Designing an antibody Fv against an ABM domain-containing protein

The target is an ABM domain-containing protein: MKAKVAVFGSLRFPPDNTEKVLPHLNALVRSTHENDGCIAYDVAEDPFDKGLIRFSELWPNRESLNDHLSAPHIKPWREQAKKYGLSERVFNSCDLLSDSVAV

The starting Fv, numbered sequentially along its heavy (H:) and light (L:) chains, is: VH: QVQLVQSGAEVKKPGASVKVSCKAFGYISTDLPMHWVRQAPGQGLEWVGWIFPEDGYTNYAQKFQGRVTMTRDTSISTAYMELSRLRSDDTAVYYCARPDDKIYLIDIWGQGTMVTVSS VL: DIQMTQSPSSVSASVGDRVTIACRASESIIYDLNWYQQRPGKAPQLLIYAATDLFSGVPSRFSGSGSGTDFTLTINSLQPEDFATYYCQQDDVLPLTFGGGTKLEIK

In silico complex, binder last:
Amino acid sequence: MKAKVAVFGSLRFPPDNTEKVLPHLNALVRSTHENDGCIAYDVAEDPFDKGLIRFSELWPNRESLNDHLSAPHIKPWREQAKKYGLSERVFNSCDLLSDSVAV
Amino acid sequence: QVQLVQSGAEVKKPGASVKVSCKAFGYISTDLPMHWVRQAPGQGLEWVGWIFPEDGYTNYAQKFQGRVTMTRDTSISTAYMELSRLRSDDTAVYYCARPDDKIYLIDIWGQGTMVTVSS
Amino acid sequence: DIQMTQSPSSVSASVGDRVTIACRASESIIYDLNWYQQRPGKAPQLLIYAATDLFSGVPSRFSGSGSGTDFTLTINSLQPEDFATYYCQQDDVLPLTFGGGTKLEIK
């Protein structure tokens, strides 16, 4: 399936809480791959900004992305993110004009 | 069929503390938080904070940080909110509330506890 | 903190009318918007969650729409029991924040 939507995002947690968040974040990533039809859903800690978690996502269409954002498995994740001090959520999406090409 | 029953109304002087209790009846999941929300007379709703009964973990709105302490006693299914160094603008109805197990959103509220702070 | 702005602050309407209430978030909250109804002297009750989903037992004359920053609660064919104050609330990030409320009065 070809990607039509790209998403770039970040979440901010207190640095002391990142270890507590990671198991819940892993569960989110697994459930997203299993249930939501993403083409890519990559999550990593920022190596230079402790507490910042970065997201890179590819989706086949806006409908799949929107269904993901309202999916029931998202709610348990969002409760845990809030519990451990989620303070900033910055996500942007773009429509892709062409297929991705390796560089 | 969960019900939340709160302690009775309190009248306090500025500088005092108040401790409000919230007892849960019926099935209560310990991995979901108990919220505290207040409402000044004639005003809107304001989130004070929450406590997770399972591990006692808390988060407080910044304006209450340092003055509020939330605790729980899981053996009697009771949550507590203590607010110290009371001011007249702390006069409000204080609600406890819990999320629905399926949607994780506040759906069950206590009856409210009026706390009046006056000289 | 995410500020939630409701408009109007009050509205007078007749039984059978269609009423709309607006809620704006100061930052995108995607779909993390809930609507509560509060009758005088009572605790709030959940009406709508995830911007558009009706909570169990809520009449179908209530509907929610919107995403991102702009949201609307609509009551079609207003009934006498709908006389109450309505609050929007975001649950995207802490602290949870509510709109200032809209008091619905029956003419």

All structures and binding outcomes here are computed predictions, with no measurements behind them.

Would swapping the starting design, our baseline, for the H:F52I and L:I30D variant improve predicted binding? No, it is a large setback. In the baseline, H:F52 in CDR-H2 rests on target K83, and L:I30 in CDR-L1 on R89 (target residues carry no prefix). The variant cannot be placed reliably, so contacts cannot explain the loss.

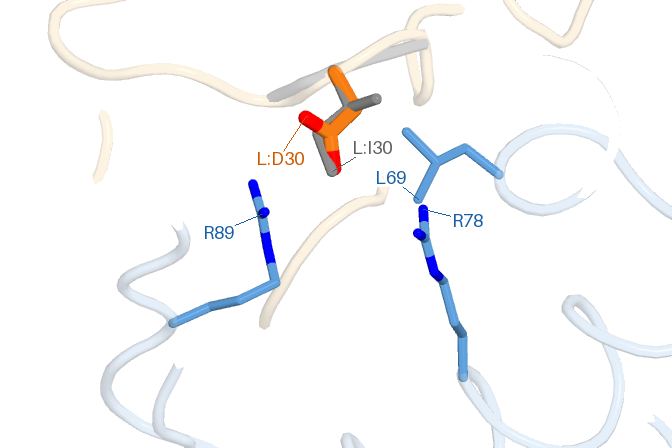
L:I30D, overlaid on the baseline pose near L69, R78 and R89, with the old side chain gray, the new one orange and target residues blue. Throughout, dashed lines are the polar contacts of just the one model drawn; the description keeps to bonds found in a majority of the models.

Would H:L105Y, L:D91W and L:V93Y disrupt binding? Yes, predicted binding suffers badly. Originally H:L105 in CDR-H3 grazes K75, while in CDR-L3 the L:D91 backbone hydrogen-bonds to K82 and L:V93 meets L86. Three large rings may crowd the interface, but no trustworthy pose emerges to confirm it.

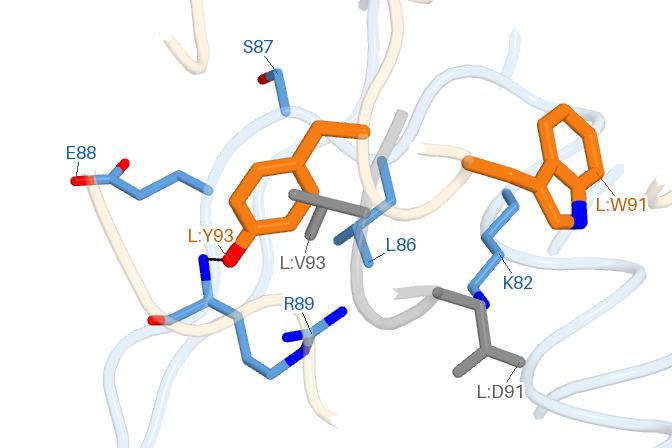
L:V93Y and L:D91W, with K82, L86, S87, E88 and R89.

True or false: H:F52I alone binds about as well as the baseline? False; it is predicted to bind worse. The pose shifts, and isoleucine meets P14 instead of K83. H:E54 gains a salt bridge to K20, but H:D55 loses its own to K83, and H:W50 leaves K82. The flat ring may help seat CDR-H2 against the lysine's hydrocarbon stem.

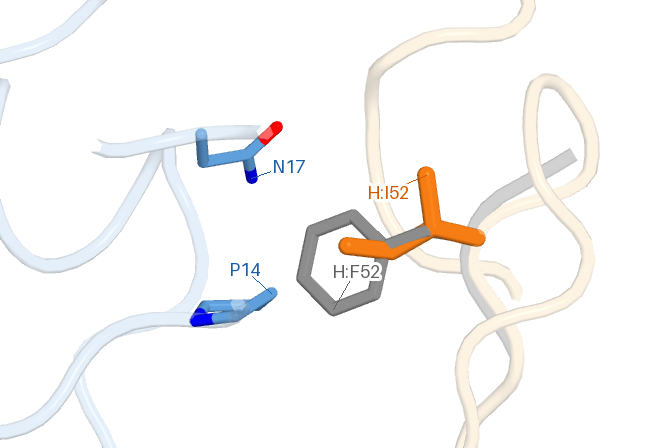
H:F52I near P14 and N17, with the old binder overlaid on the new pose.

Would adopting H:N59D and L:Y31H improve our hit? No, the prediction is a major setback. H:N59 hydrogen-bonds to the K83 backbone, and aspartate loses that bond, plausibly because its side chain cannot donate one. Neither residue at L:31 holds a lasting contact. Elsewhere, L:D91 comes close to the similarly negative E79.

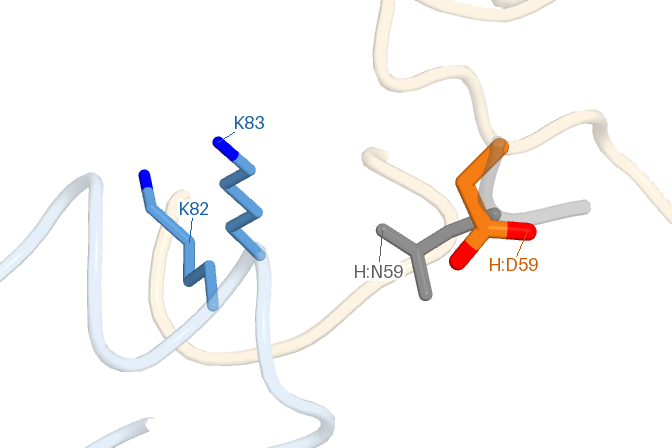
H:N59D beside K82 and K83.

Would L:I30E disrupt binding? No, predicted binding looks undisturbed. Glutamate still lies against R89 and adds salt bridges to R78 and R89, while L:D32 also pairs with R89. The cost of stripping water from these charges may cancel the gain. As with any tie, the baseline stays.

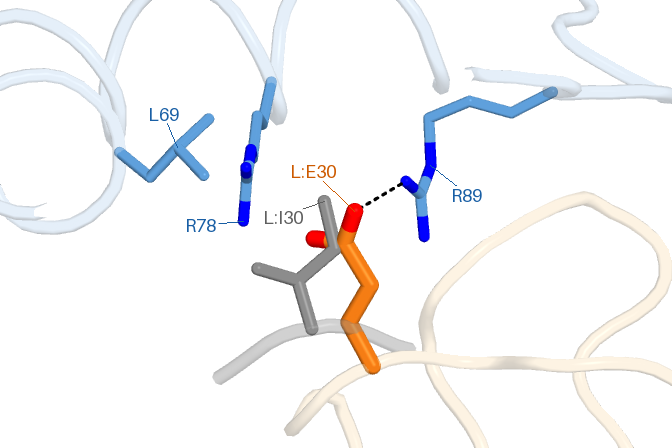
L:I30E among L69, R78 and R89.

True or false: the H:F52D, H:N59E and L:I30Q variant roughly matches the baseline? False; modelled binding is far worse. The changes replace the ring on K83, the amide bonded to its backbone and the hydrophobic group on R89. The new pose is too uncertain to apportion blame.

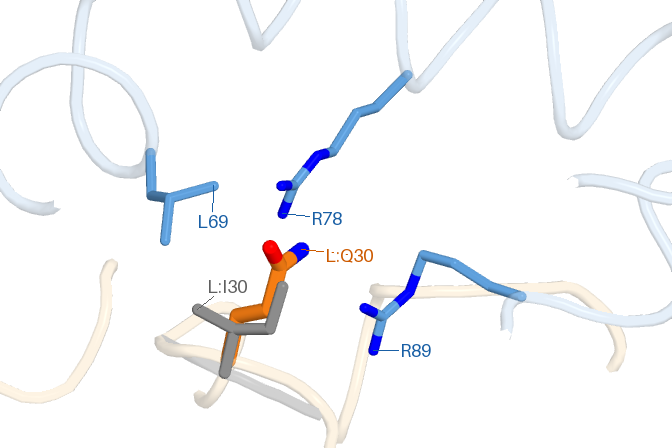
L:I30Q, overlaid on the baseline pose near L69, R78 and R89.

Would swapping the baseline for H:L105T improve our hit? Yes, it is a predicted improvement and becomes the baseline. The smaller, more polar threonine only brushes K75, as leucine does, and L:V93 loosens from L86. These contacts do not explain the gain.

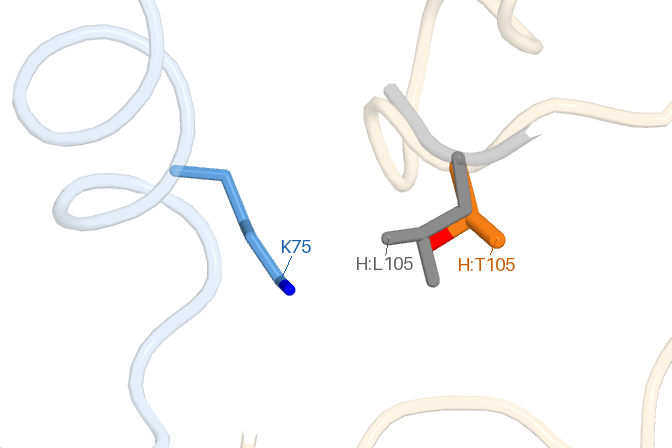
H:L105T near K75.

Would H:Y104L and L:D92E disrupt binding? No, computed binding holds steady. In CDR-H3, leucine covers the same helical patch as tyrosine: K75, P76 and E79. The longer acid at L:92 keeps the R89 salt bridge and adds one to R78. L:D91 pairs with K75 but also nears the repelling E79.

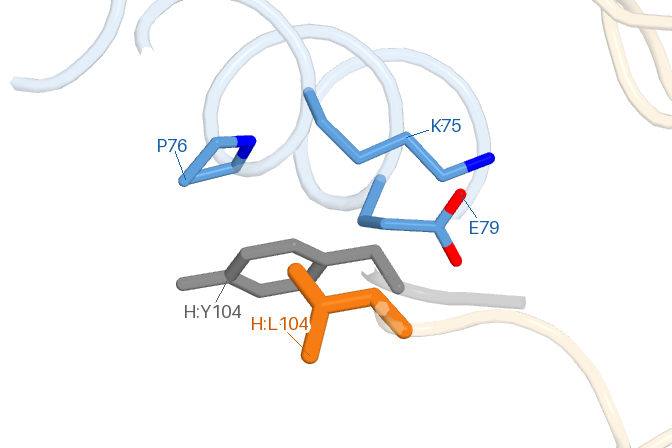
H:Y104L against K75, P76 and E79.

True or false: H:F52K with H:Y57A leaves binding about equal? False; it is predicted to be much worse. Both original rings lean on K83, and H:Y57 also on Y84. In the shifted pose, alanine has no stable partner, lysine approaches the likewise positive K20, and H:W50 and H:D55 lose K83. New salt bridges elsewhere apparently fail to compensate.

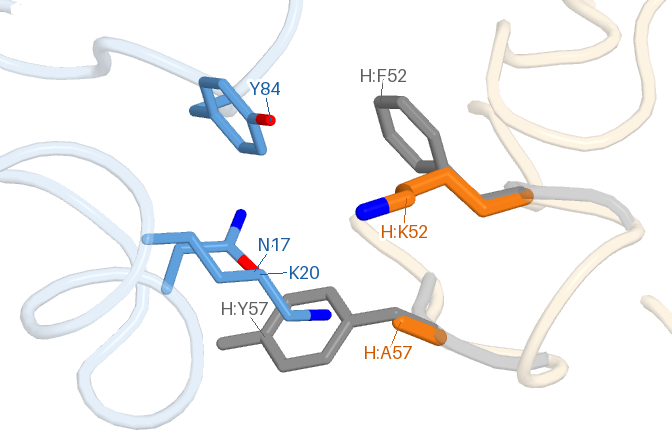
H:F52K and H:Y57A near N17, K20 and Y84, with the old binder overlaid on the new pose.

Would taking H:D55W and L:D91W improve the design? No, it is a severe predicted setback. The antibody docks differently: H:55 trades its K83 salt bridge for contact with N17, and L:91 trades its backbone hydrogen bond to K82 for packing against it. Bulk seems a poor substitute for these polar links, though neither change is tested alone.

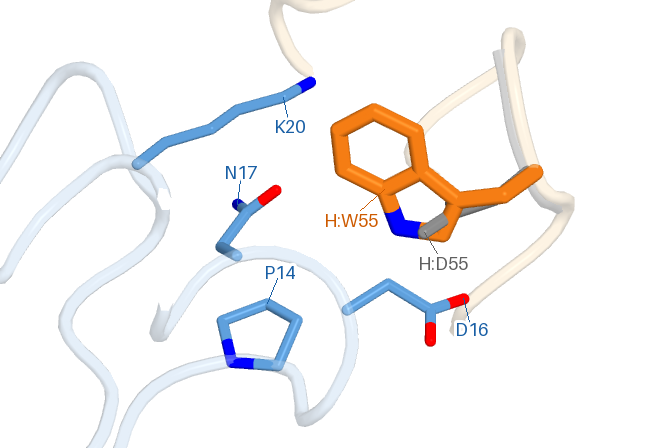
H:D55W near P14, D16, N17 and K20, with the old binder overlaid on the new pose.

Would H:F52W and L:L94E disrupt binding? Yes, modelled binding weakens. The new residues retain the old contacts with K83 and K82, respectively, and L:E94 even adds a hydrogen bond between its backbone and that of L86. The contacts offer no clear cause; an oversized ring or a partly buried charge could be responsible.

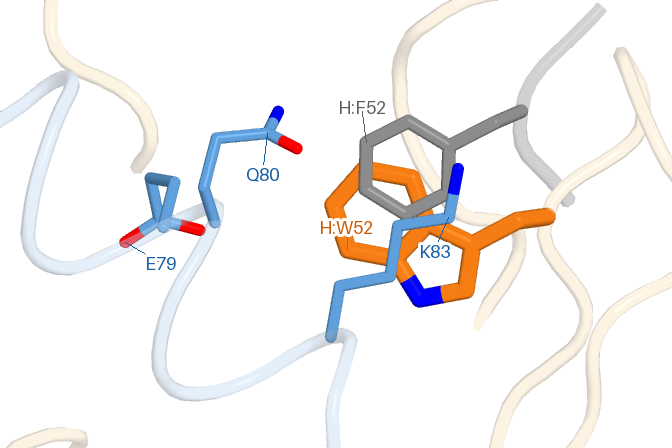
H:F52W beside E79, Q80 and K83.

True or false: the L:D53K and L:D92L variant binds about like the baseline? False; it is predicted to bind better, and both changes carry forward. In CDR-L2, lysine reaches the S70 backbone with a hydrogen bond, where aspartate has no regular partner. Leucine gives up the R89 salt bridge to lie along R78 and R89, whose long stems can accommodate a hydrophobic neighbor. L:D91 also gains a salt bridge to K75. Either change could drive the improvement.

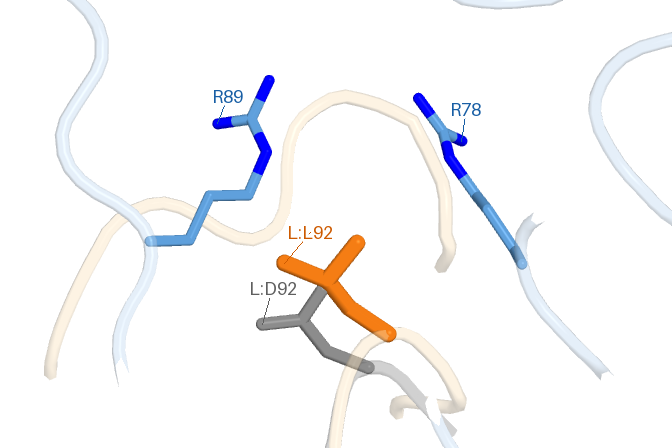
L:D92L against R78 and R89.

Would adding H:M34I and H:E54N improve our hit? No, the predicted move is lateral. Neither residue at H:34, in CDR-H1, engages the target, and H:54 goes from no consistent contact to just skimming K83.

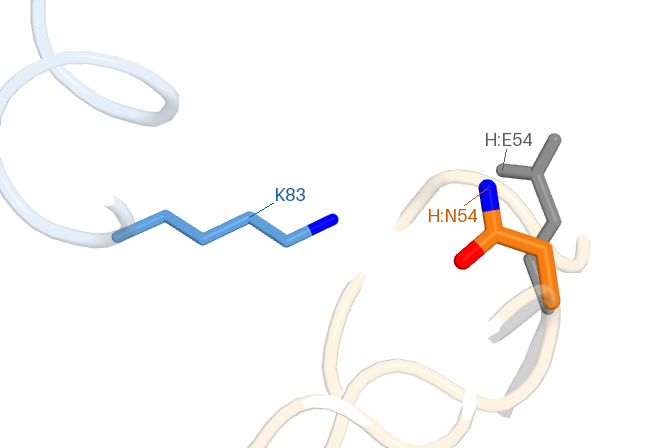
H:E54N near K83.

Would H:W50Y, L:I30V and L:L96E disrupt binding? Yes, predicted binding drops. H:W50 spans E79, K82 and K83, which the smaller tyrosine scarcely reaches. Valine keeps isoleucine's contact with L69 but loses R89. L:96 goes from grazing K82 to a salt bridge with it, but brings negative charge near E79. Lost packing and repulsion are both plausible causes.

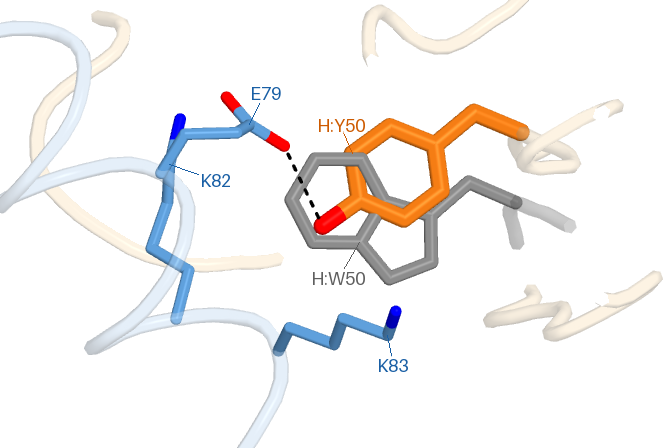
H:W50Y facing E79, K82 and K83.

True or false: H:P33A and the baseline bind about equally? True, according to the prediction. This CDR-H1 proline only brushes E79, so alanine has little to lose by falling out of contact.

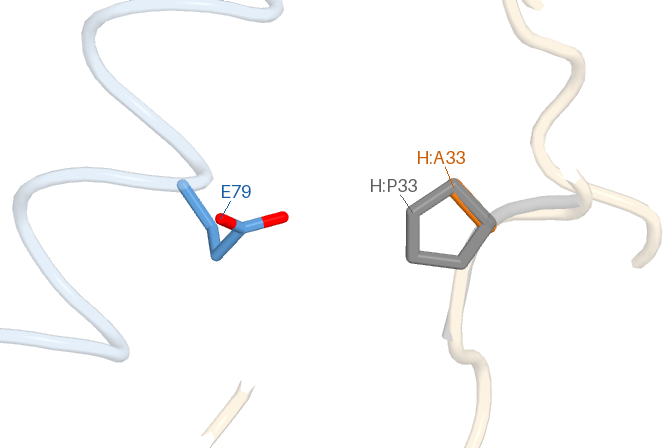
H:P33A near E79.

Would switching to H:Y57L and H:Y104F improve binding? No, it is a sideways step in predicted affinity. Leucine still rests on K83 and Y84, and phenylalanine on K75, P76 and E79. Both sites appear to need hydrophobic surface more than a tyrosine hydroxyl.

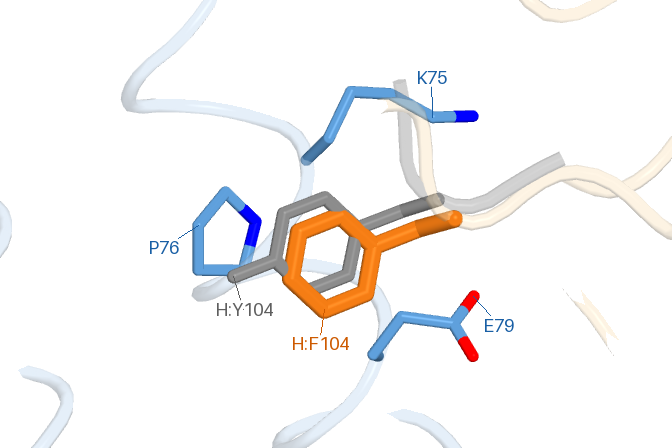
H:Y104F against K75, P76 and E79.

Would H:N59K, H:Y104R and L:I30P disrupt binding? No, modelled binding stays about level. Arginine keeps the packing on K75 and P76 but not E79, and proline retains L69 and R89. H:59 loses its hydrogen bond to the K83 backbone while H:Y57 gains one. That exchange also occurs in the much poorer variant containing H:N59D, so the lost bond alone probably does not explain that earlier result.

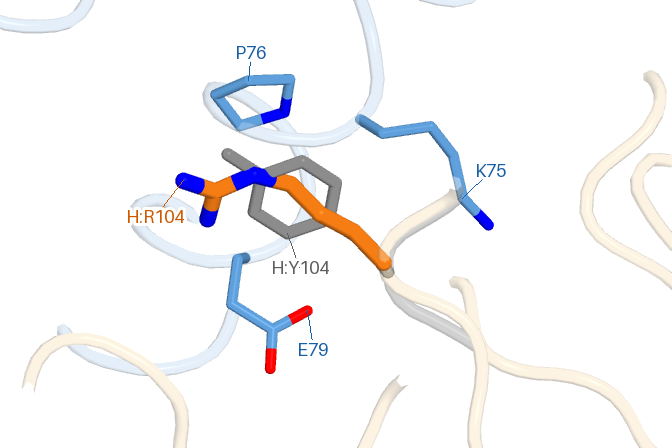
H:Y104R beside K75, P76 and E79.

True or false: the H:Y104F, L:I30V and L:V93M variant ties with the baseline? False; it is predicted to bind better and replaces it. Phenylalanine preserves tyrosine's contacts, and L:V30 keeps L69 while losing R89. Where L:V93 only skims K82 and L86, methionine stretches along L86, S87 and E88. That added packing is a plausible cause, though no variant isolates it.

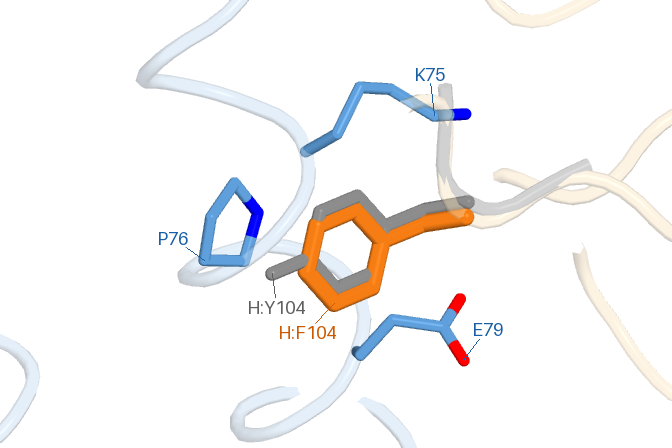
H:Y104F with K75, P76 and E79.

The best design overall carries H:Y104F, H:L105T, L:I30V, L:D53K, L:D92L and L:V93M. It is predicted to bind far better than the start, with a confidently modelled interface: VH: QVQLVQSGAEVKKPGASVKVSCKAFGYISTDLPMHWVRQAPGQGLEWVGWIFPEDGYTNYAQKFQGRVTMTRDTSISTAYMELSRLRSDDTAVYYCARPDDKIFTIDIWGQGTMVTVSS VL: DIQMTQSPSSVSASVGDRVTIACRASESIVYDLNWYQQRPGKAPQLLIYAATKLFSGVPSRFSGSGSGTDFTLTINSLQPEDFATYYCQQDLMLPLTFGGGTKLEIK

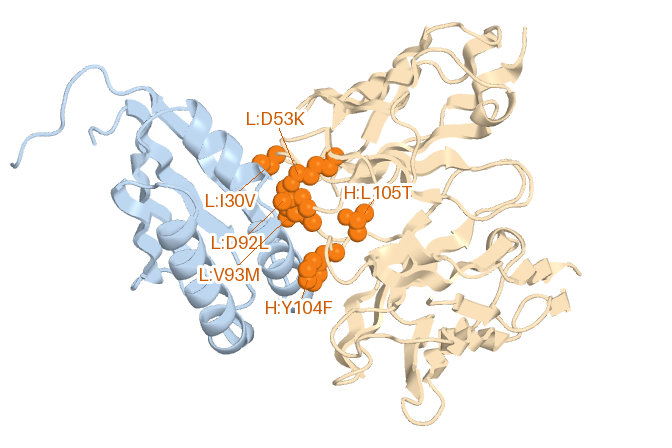
The final complex, with the target pale blue, the binder pale orange and side chains that differ from the start as orange spheres.

The predictions favor a binder that lays hydrophobic side chains along this target's lysines and arginines while keeping selected salt bridges: H:D55 to K83, L:D32 to R78 and L:D91 to K75. Around K82 and K83, they favor tryptophan at H:50, phenylalanine at H:52, tyrosine or leucine at H:57, and leucines at L:94 and L:96. H:104 accepts several large side chains that cover K75 and P76, and L:30 is also tolerant.

Predicted gains come with threonine at H:105 and, within combined changes, leucine at L:92 against the arginines, lysine at L:53 reaching S70, and methionine at L:93 along L86 to E88. Adding acids simply because the site is positive brings no predicted benefit in the variants tried. The predictions also counsel against replacing H:F52 and, less certainly because other changes accompany them, against shrinking H:W50, cutting H:57 to alanine, placing an acid at H:59, or putting tryptophan at H:55 or L:91.